# Side-chain swaps in a minibinder for glr3835

Our target is the UPF0235 protein glr3835 from Gloeobacter violaceus.

Target sequence: MRSPLPPMPDPEAFPPGAVSVDAGGITLTVWAQPRASCSEVVGWQQNAFKVRLAAPPVEGKANAECVALIAAFFGVPRRQVSLVQGQQGRHKKIRIEAPADLLLVALQKLS

Starting binder sequence: SKEEEELKKYVRELAQILINYWREKGMLSKAVRLALELDEYEEKGKLEILRRELIEMIKKVLSQ

Predicted complex (target, then binder):
């Protein structure tokens, strides 16, 4: 029986297929745009969490930057963030292992 | 070695202080760069150098 604090965001409040919640955290669908001037979070676009990456789209550098950016955005250690799908695609699935309610609140504050 | 593992832990703790600081300031690109440099320094066995650089940066941002 929880206090009437701000409720944890409903996963359905996010774009379809963009956020998947489980016992250990969330899996986020990320759209990565390389060749940007700097690493930054853009927000929700095309049913994905869009980010811009400074790295070129070669040799896994963009993937490593993407994982680091997501970890920094959520304020979690990088080892709790992993690329689980889409190593070569524009849409990536990124897993974040942390309490899901904290992660969803961070996503809600974005928009 | 035990000494190297202790260094890794210490350096990672220092880096996280700066990453959190830059996250709170909205400077995610600096946080990302440090995270990637940490990996490179670790792979190249240069953590002692990074430790010194991190200490200097922390002194700068925390001694306001």
């Amino acid at each position: 029986m929880r206090s009437p604090l701000p409720p944890m965001p409903d996963p359905e409040a996010f774009p379809p297929g963009a956020v998947s919640v489980d016992a250990g955290g969330i899996t986020l669908t990320v759209w990565a745009q390389p060749r940007a001037s700097c690493s930054e979070v853009v927000g929700w676009q095309q049913n994905a969490f869009k980010v811009r990456l400074a790295a070129p789209p070669v040799e896994g550098k963009a993937n490593a930057e993407c994982v680091a950016l997501i970890a920094a955005f959520f304020g979690v250690p990088r080892r709790q963030v992993s690329l689980v799908q889409g190593q070569q695609g524009r849409h990536k699935k990124i897993r974040i292992e942390a309490p899901a309610d904290l992660l969803l609140v961070a996503l809600q504050k974005l928009s | 070695s035990k000494e190297e593992e202790e260094l890794k832990k210490y350096v990672r703790e220092l880096a996280q202080i700066l990453i959190n600081y830059w996250r709170e300031k909205g400077m995610l690109s600096k946080a990302v760069r440090l995270a990637l440099e940490l990996d490179e320094y670790e792979e190249k066995g240069k953590l002692e150098i990074l430790r010194r650089e991190l200490i200097e940066m922390i002194k700068k941002v925390l001694s306001q």

Every structure and every effect on binding described here comes from computation, and none has been measured.

## E53F and S63A

We begin on the binder's third helix, where E53 and S63 make no lasting contact with the target. With E53F and S63A, the design ranks about the same. Neither replacement engages the target, which may be why. The starting binder remains the template, our best design so far and the one we modify next.

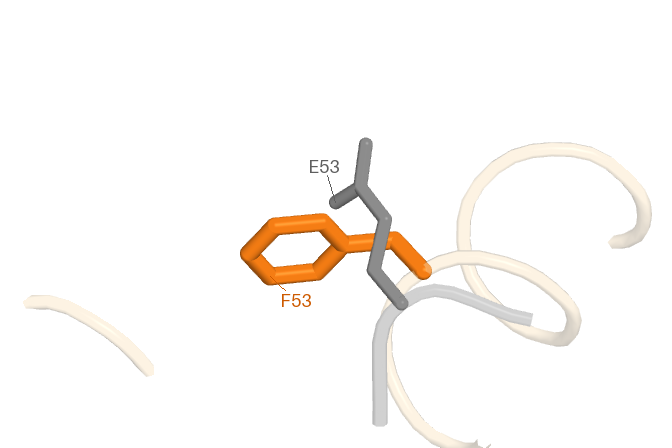
The E53F swap, with the old side chain gray and the new one orange; target residues are blue in close-ups that include them. Dashes in these pictures mark polar contacts in a single prediction; the description keeps to bonds found in a majority of the models.

## E13D, W22Y, M27E and I55E

These swaps involve the binder's first helix (E13, W22), a loop (M27) and its third helix (I55), none in steady contact with the target. The result is a better predicted binder and becomes the template. The new residues stay off the interface, though binder R23 now also rests against target A72. Any benefit is probably indirect, and we cannot credit one swap.

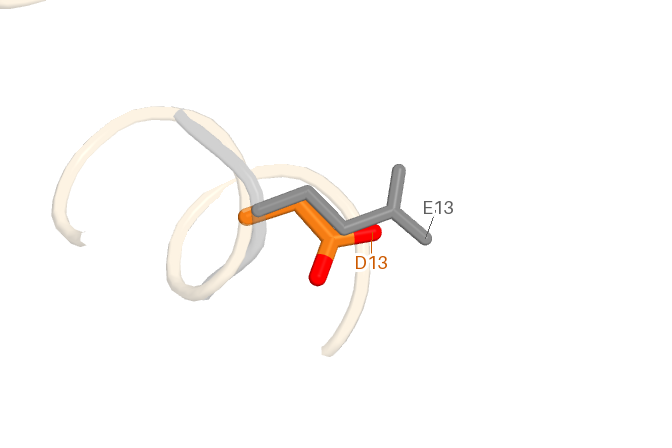
A close view of E13D.

## E37K, E53F and I58F

Binder E37 sits on the second helix, and E53 and I58 on the third, all without a steady target partner. Swapping them is predicted to weaken binding, so we keep the template. Their replacements find no partner either, leaving the loss unexplained by contacts.

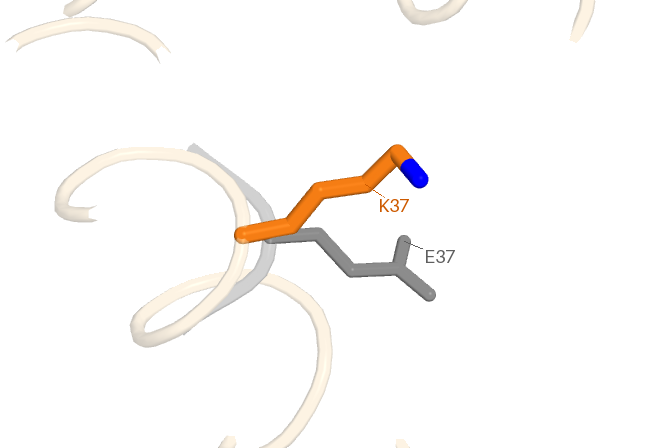
The binder around E37K.

## S29H, V32W, A35Q and L36R

Now look along the binder's second helix. V32 nestles against target S39, A68 and L69, and L36 against target A64 and E65. S29 grazes target C38 and S39, while A35 grazes target A68 and R78.

This design ranks lower and is set aside. The binder docks differently, with none of the new residues holding a contact. All are larger than before, so a plausible reading is that this close-fitting face lacks room for them.

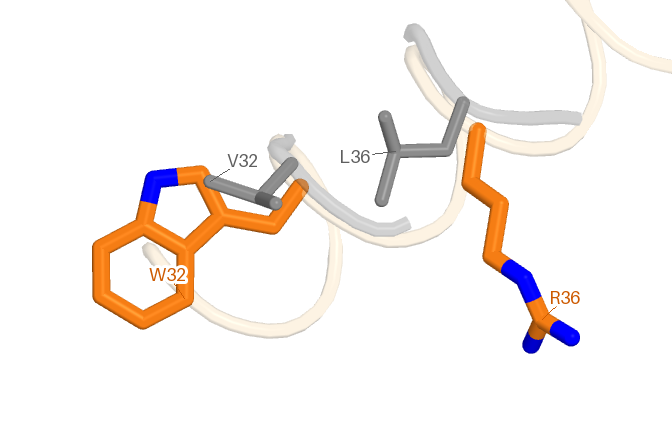
V32W and L36R, with the old binder superimposed on the new pose.

## E24D and R51K

Both swaps preserve charge, at binder E24 on the first helix and R51 on the third, neither of which engages the target. Together they are predicted to stabilize the complex, and we carry them forward. D24 and K51 also stay out of the interface, so contacts offer no explanation.

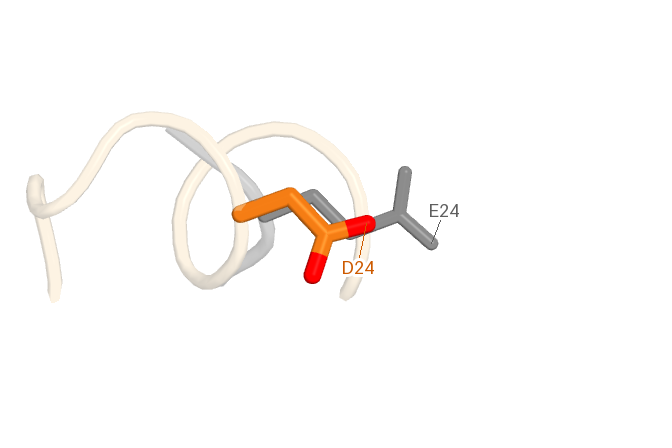
E24D in close-up.

## R23M, L28K, V32Y and D39W

Binder R23, on the first helix, hydrogen-bonds to the backbone of target A72 and F73 and lies against both and G75. On the second helix, L28 touches target L69, A72 and F73, V32 covers target S39, A68 and L69, and D39 forms a salt bridge with target R78.

We get a far poorer predicted binder, and the template stands. The binder cannot be placed reliably, so its new contacts are unknown. Losing hydrogen bonds and a charge pair while putting lysine on a nonpolar patch could all contribute.

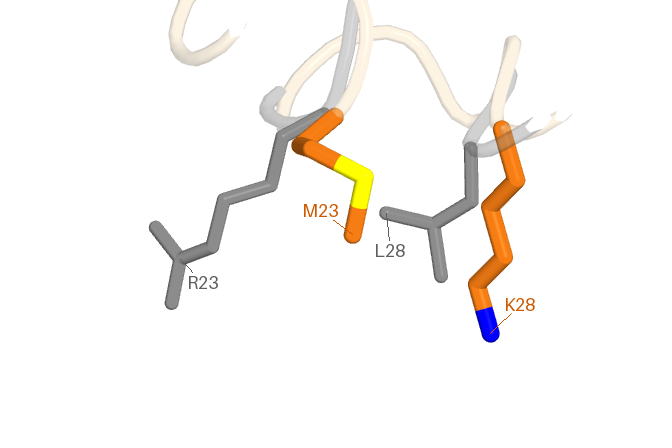
R23M and L28K, with the old binder overlaid on the new pose.

## I19L, A31V and D39E

Binder I19, on the first helix, leans on target A72, which the binder's second-helix A31 just brushes. Binder D39 pairs with target R78. These chemically modest swaps are predicted to weaken binding greatly, and we discard them.

No trustworthy binding arrangement emerges. Glutamate keeps the negative charge, so shape and reach may matter here, although we cannot separate the three swaps.

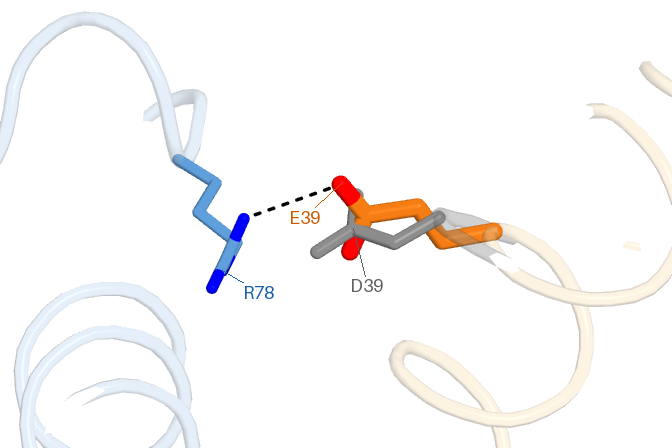
D39E shown with target R78.

## R33K and L38P

Binder R33 and L38 belong to the second helix but have no lasting hold on the target. Predicted binding is essentially unchanged after the swaps, and so the template stays.

K33 and P38 make no steady contacts either. Elsewhere, binder A35 settles against target A68, binder L28 loses target F73, and binder R12 approaches the likewise positive target R79. These shifts may offset each other. Proline usually strains a helix, yet we see no net penalty.

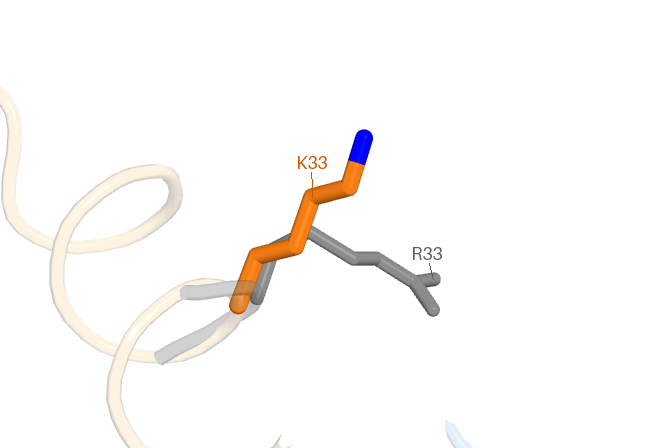
A close view of R33K.

## R23W, A35I and L36E

In the template, R23 hydrogen-bonds to the target backbone at A72 and F73, A35 skims target A68 and R78, and L36 meets target A64 and E65. The new design ranks far lower and is dropped.

Its placement is too uncertain for us to read contacts. Tryptophan probably cannot reproduce arginine's hydrogen bonding, and a glutamate at binder position 36 might be repelled by target E65.

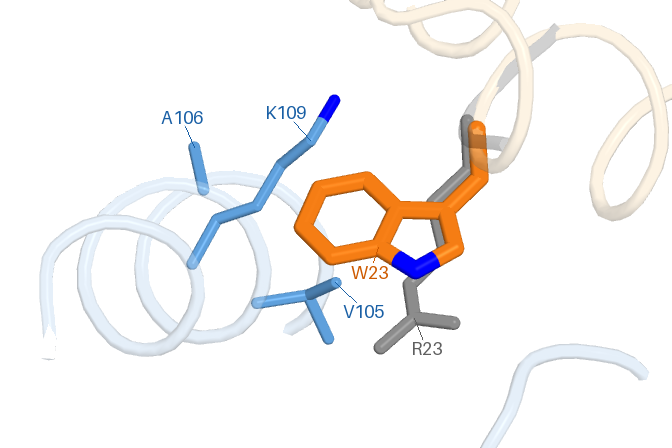
R23W with target V105, A106 and K109, the old binder superimposed on the new pose.

## N20R, R23L, A31I and V32M

Binder N20, on the first helix, lightly touches target G75, as binder A31 does target A72. R23 supplies the hydrogen bonds to the target backbone, and V32 fits against target S39, A68 and L69.

These swaps are predicted to destabilize the complex severely, so none is kept. The binder adopts another pose, in which none of the replacements holds a contact. Added bulk and lost hydrogen bonds are both plausible causes.

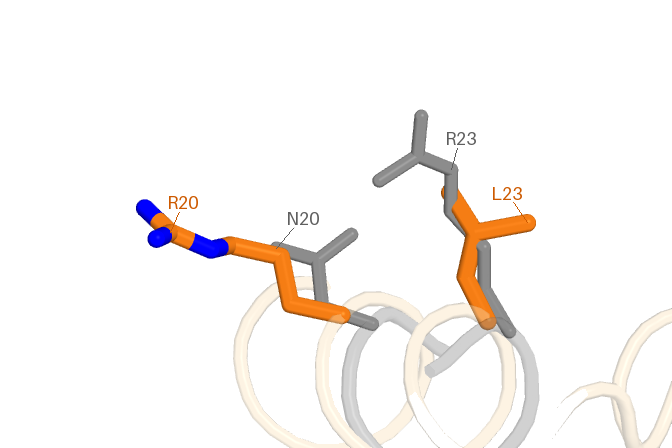
R23L and N20R, with the old binder aligned to the new pose.

## R23V, V32L, L36V and D39Q

Here we change binder R23 beside target F73, V32 and L36 along the target helix spanning A64 to L69, and D39 opposite target R78. The outcome is a much poorer predicted binder, leaving the template in place.

There is no dependable model of the complex. Positions 32 and 36 remain nonpolar, which suggests that this alone is not enough when their sizes change and the charged side chains at 23 and 39 disappear.

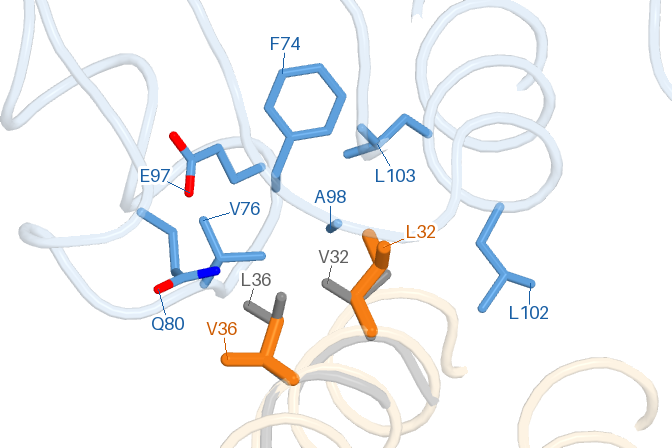
V32L and L36V with target F74, V76, Q80, E97, A98, L102 and L103, the old binder overlaid on the new pose.

## S29L, V32I and D39Q

In this template, S29 rests on target S39, V32 on target S39, A68 and L69, and D39 bridges to target R78. The swaps are predicted to weaken binding, and we leave them behind.

The binder sits differently, with no steady contact from any replacement. Glutamine cannot form the salt bridge, and the larger side chains may crowd target S39.

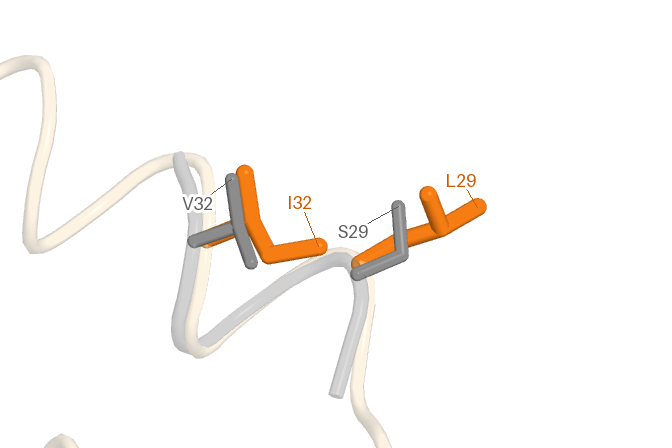
V32I and S29L, with the old binder superimposed on the new pose.

## S29A and M57E

We return to binder S29, against target S39, together with M57, which has no target partner on the third helix. This design ranks slightly higher and becomes the template.

A29 only brushes target C38 and S39, and E57 stays clear. A small residue may suit position 29, consistent with the losses in designs carrying histidine or leucine there, but M57E could also account for the gain.

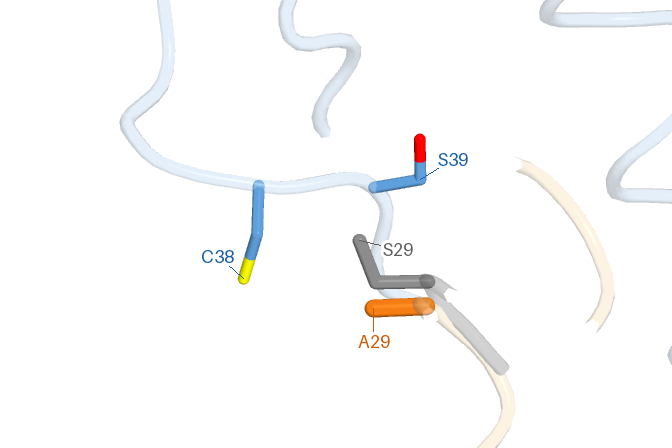
S29A beside target C38 and S39.

## R33K, I49E and E53W

Binder R33 on the second helix and I49 and E53 on the third all lack steady target contacts. Swapping them gives a slightly better predicted binder, our new template. The replacements do not engage the target, so the reason is unclear.

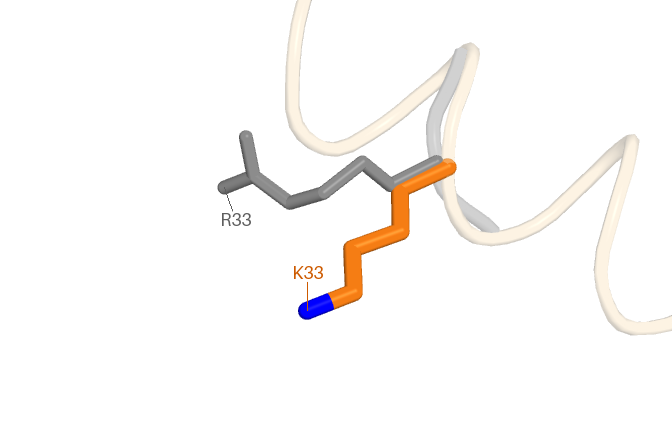
The binder around R33K.

## E37K and W53F

Neither the binder's second-helix E37 nor its newly introduced W53 holds on to the target. This pair is predicted to strengthen binding slightly, and we keep it.

K37 and F53 stay off the interface, while binder R12 nears target R79, a like-charge approach that hardly explains a gain. Both new residues appeared in the lower-ranking design containing I58F. That casts suspicion on I58F, although the template has since changed.

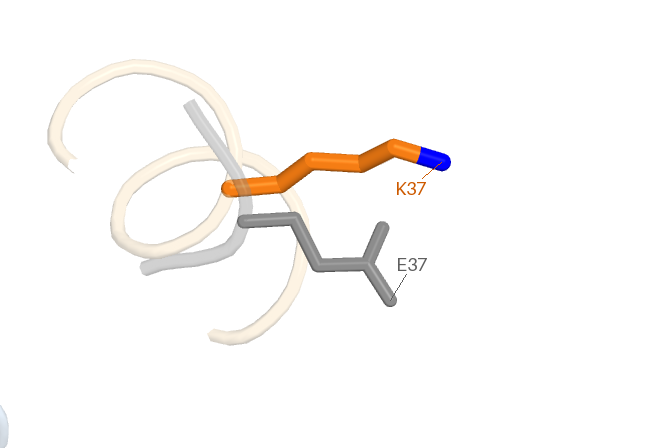
E37K in close-up.

## V11S and S63A

Binder V11 on the first helix and S63 on the third have no consistent target contact. The design ranks about level with the template, which we retain.

The new residues also lack partners. Binder R23 gains contact with target G75 and binder L28 with target V41, and binder R12 leaves target R79. However, binder L36 loses target A64 and A68, so the changes may cancel.

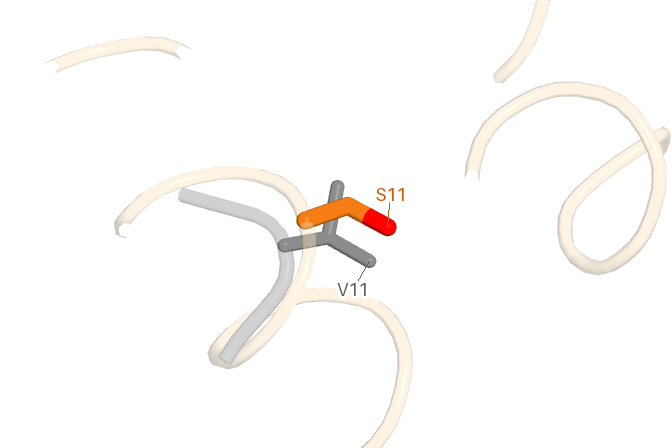
A close view of V11S.

## K2R, E6A and L38A

Binder K2 and E6 lie early in the first helix and L38 in the second, none steadily touching the target. These swaps are predicted to stabilize the complex and enter the template.

The replacements make no lasting contacts, but binder A29 now sits against target C38. Alanine favors helices, so a subtle adjustment of the fold is one possible reason.

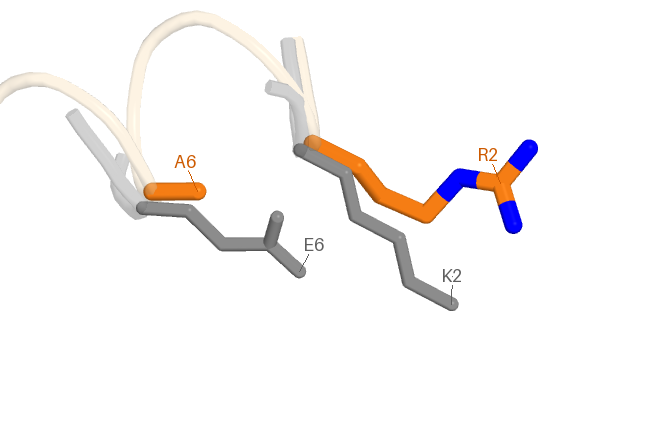
K2R and E6A in close-up.

## The swaps taken together

That design is our best overall. It ranks far higher than the start, and its interface is modelled with confidence.

Final binder sequence: SREEEALKKYVRDLAQILINYYRDKGELAKAVKLALKADEYEEKGKLEELKRFLEEEIKKVLSQ

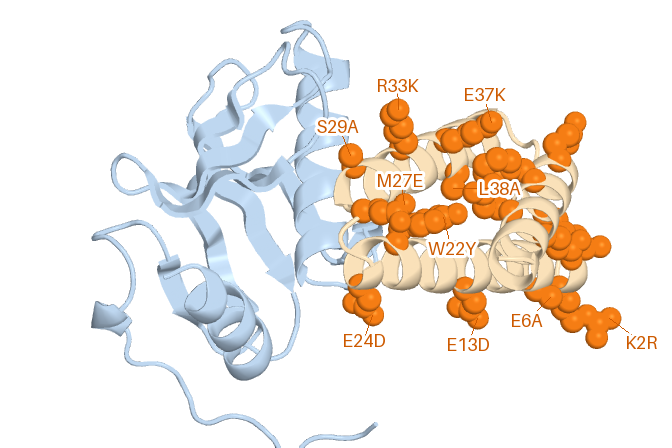
The whole final complex, with the target pale blue, the binder pale orange and side chains that differ from the start as orange spheres.

So what does this target want? The predictions favor a closely fitted nonpolar face: binder L28 against target L69 and A72, V32 against target S39, A68 and L69, L36 against target A64, E65 and A68, and I19 against target A72. They favor a small residue at binder position 29, beside target C38.

Around that face, they favor aspartate at binder position 39, salt-bridged to target R78, and arginine at 23. That arginine still touches target F73 in the final model, though its earlier backbone hydrogen bonds are absent. Binder R12 touches target R79 despite their like charges, but no swap tests it.

The predictions argue against adding bulk along the contact face or replacing R23 or D39, bearing in mind that these swaps always come in groups. They favor preserving that face and varying positions away from it, where nearly all the retained swaps lie.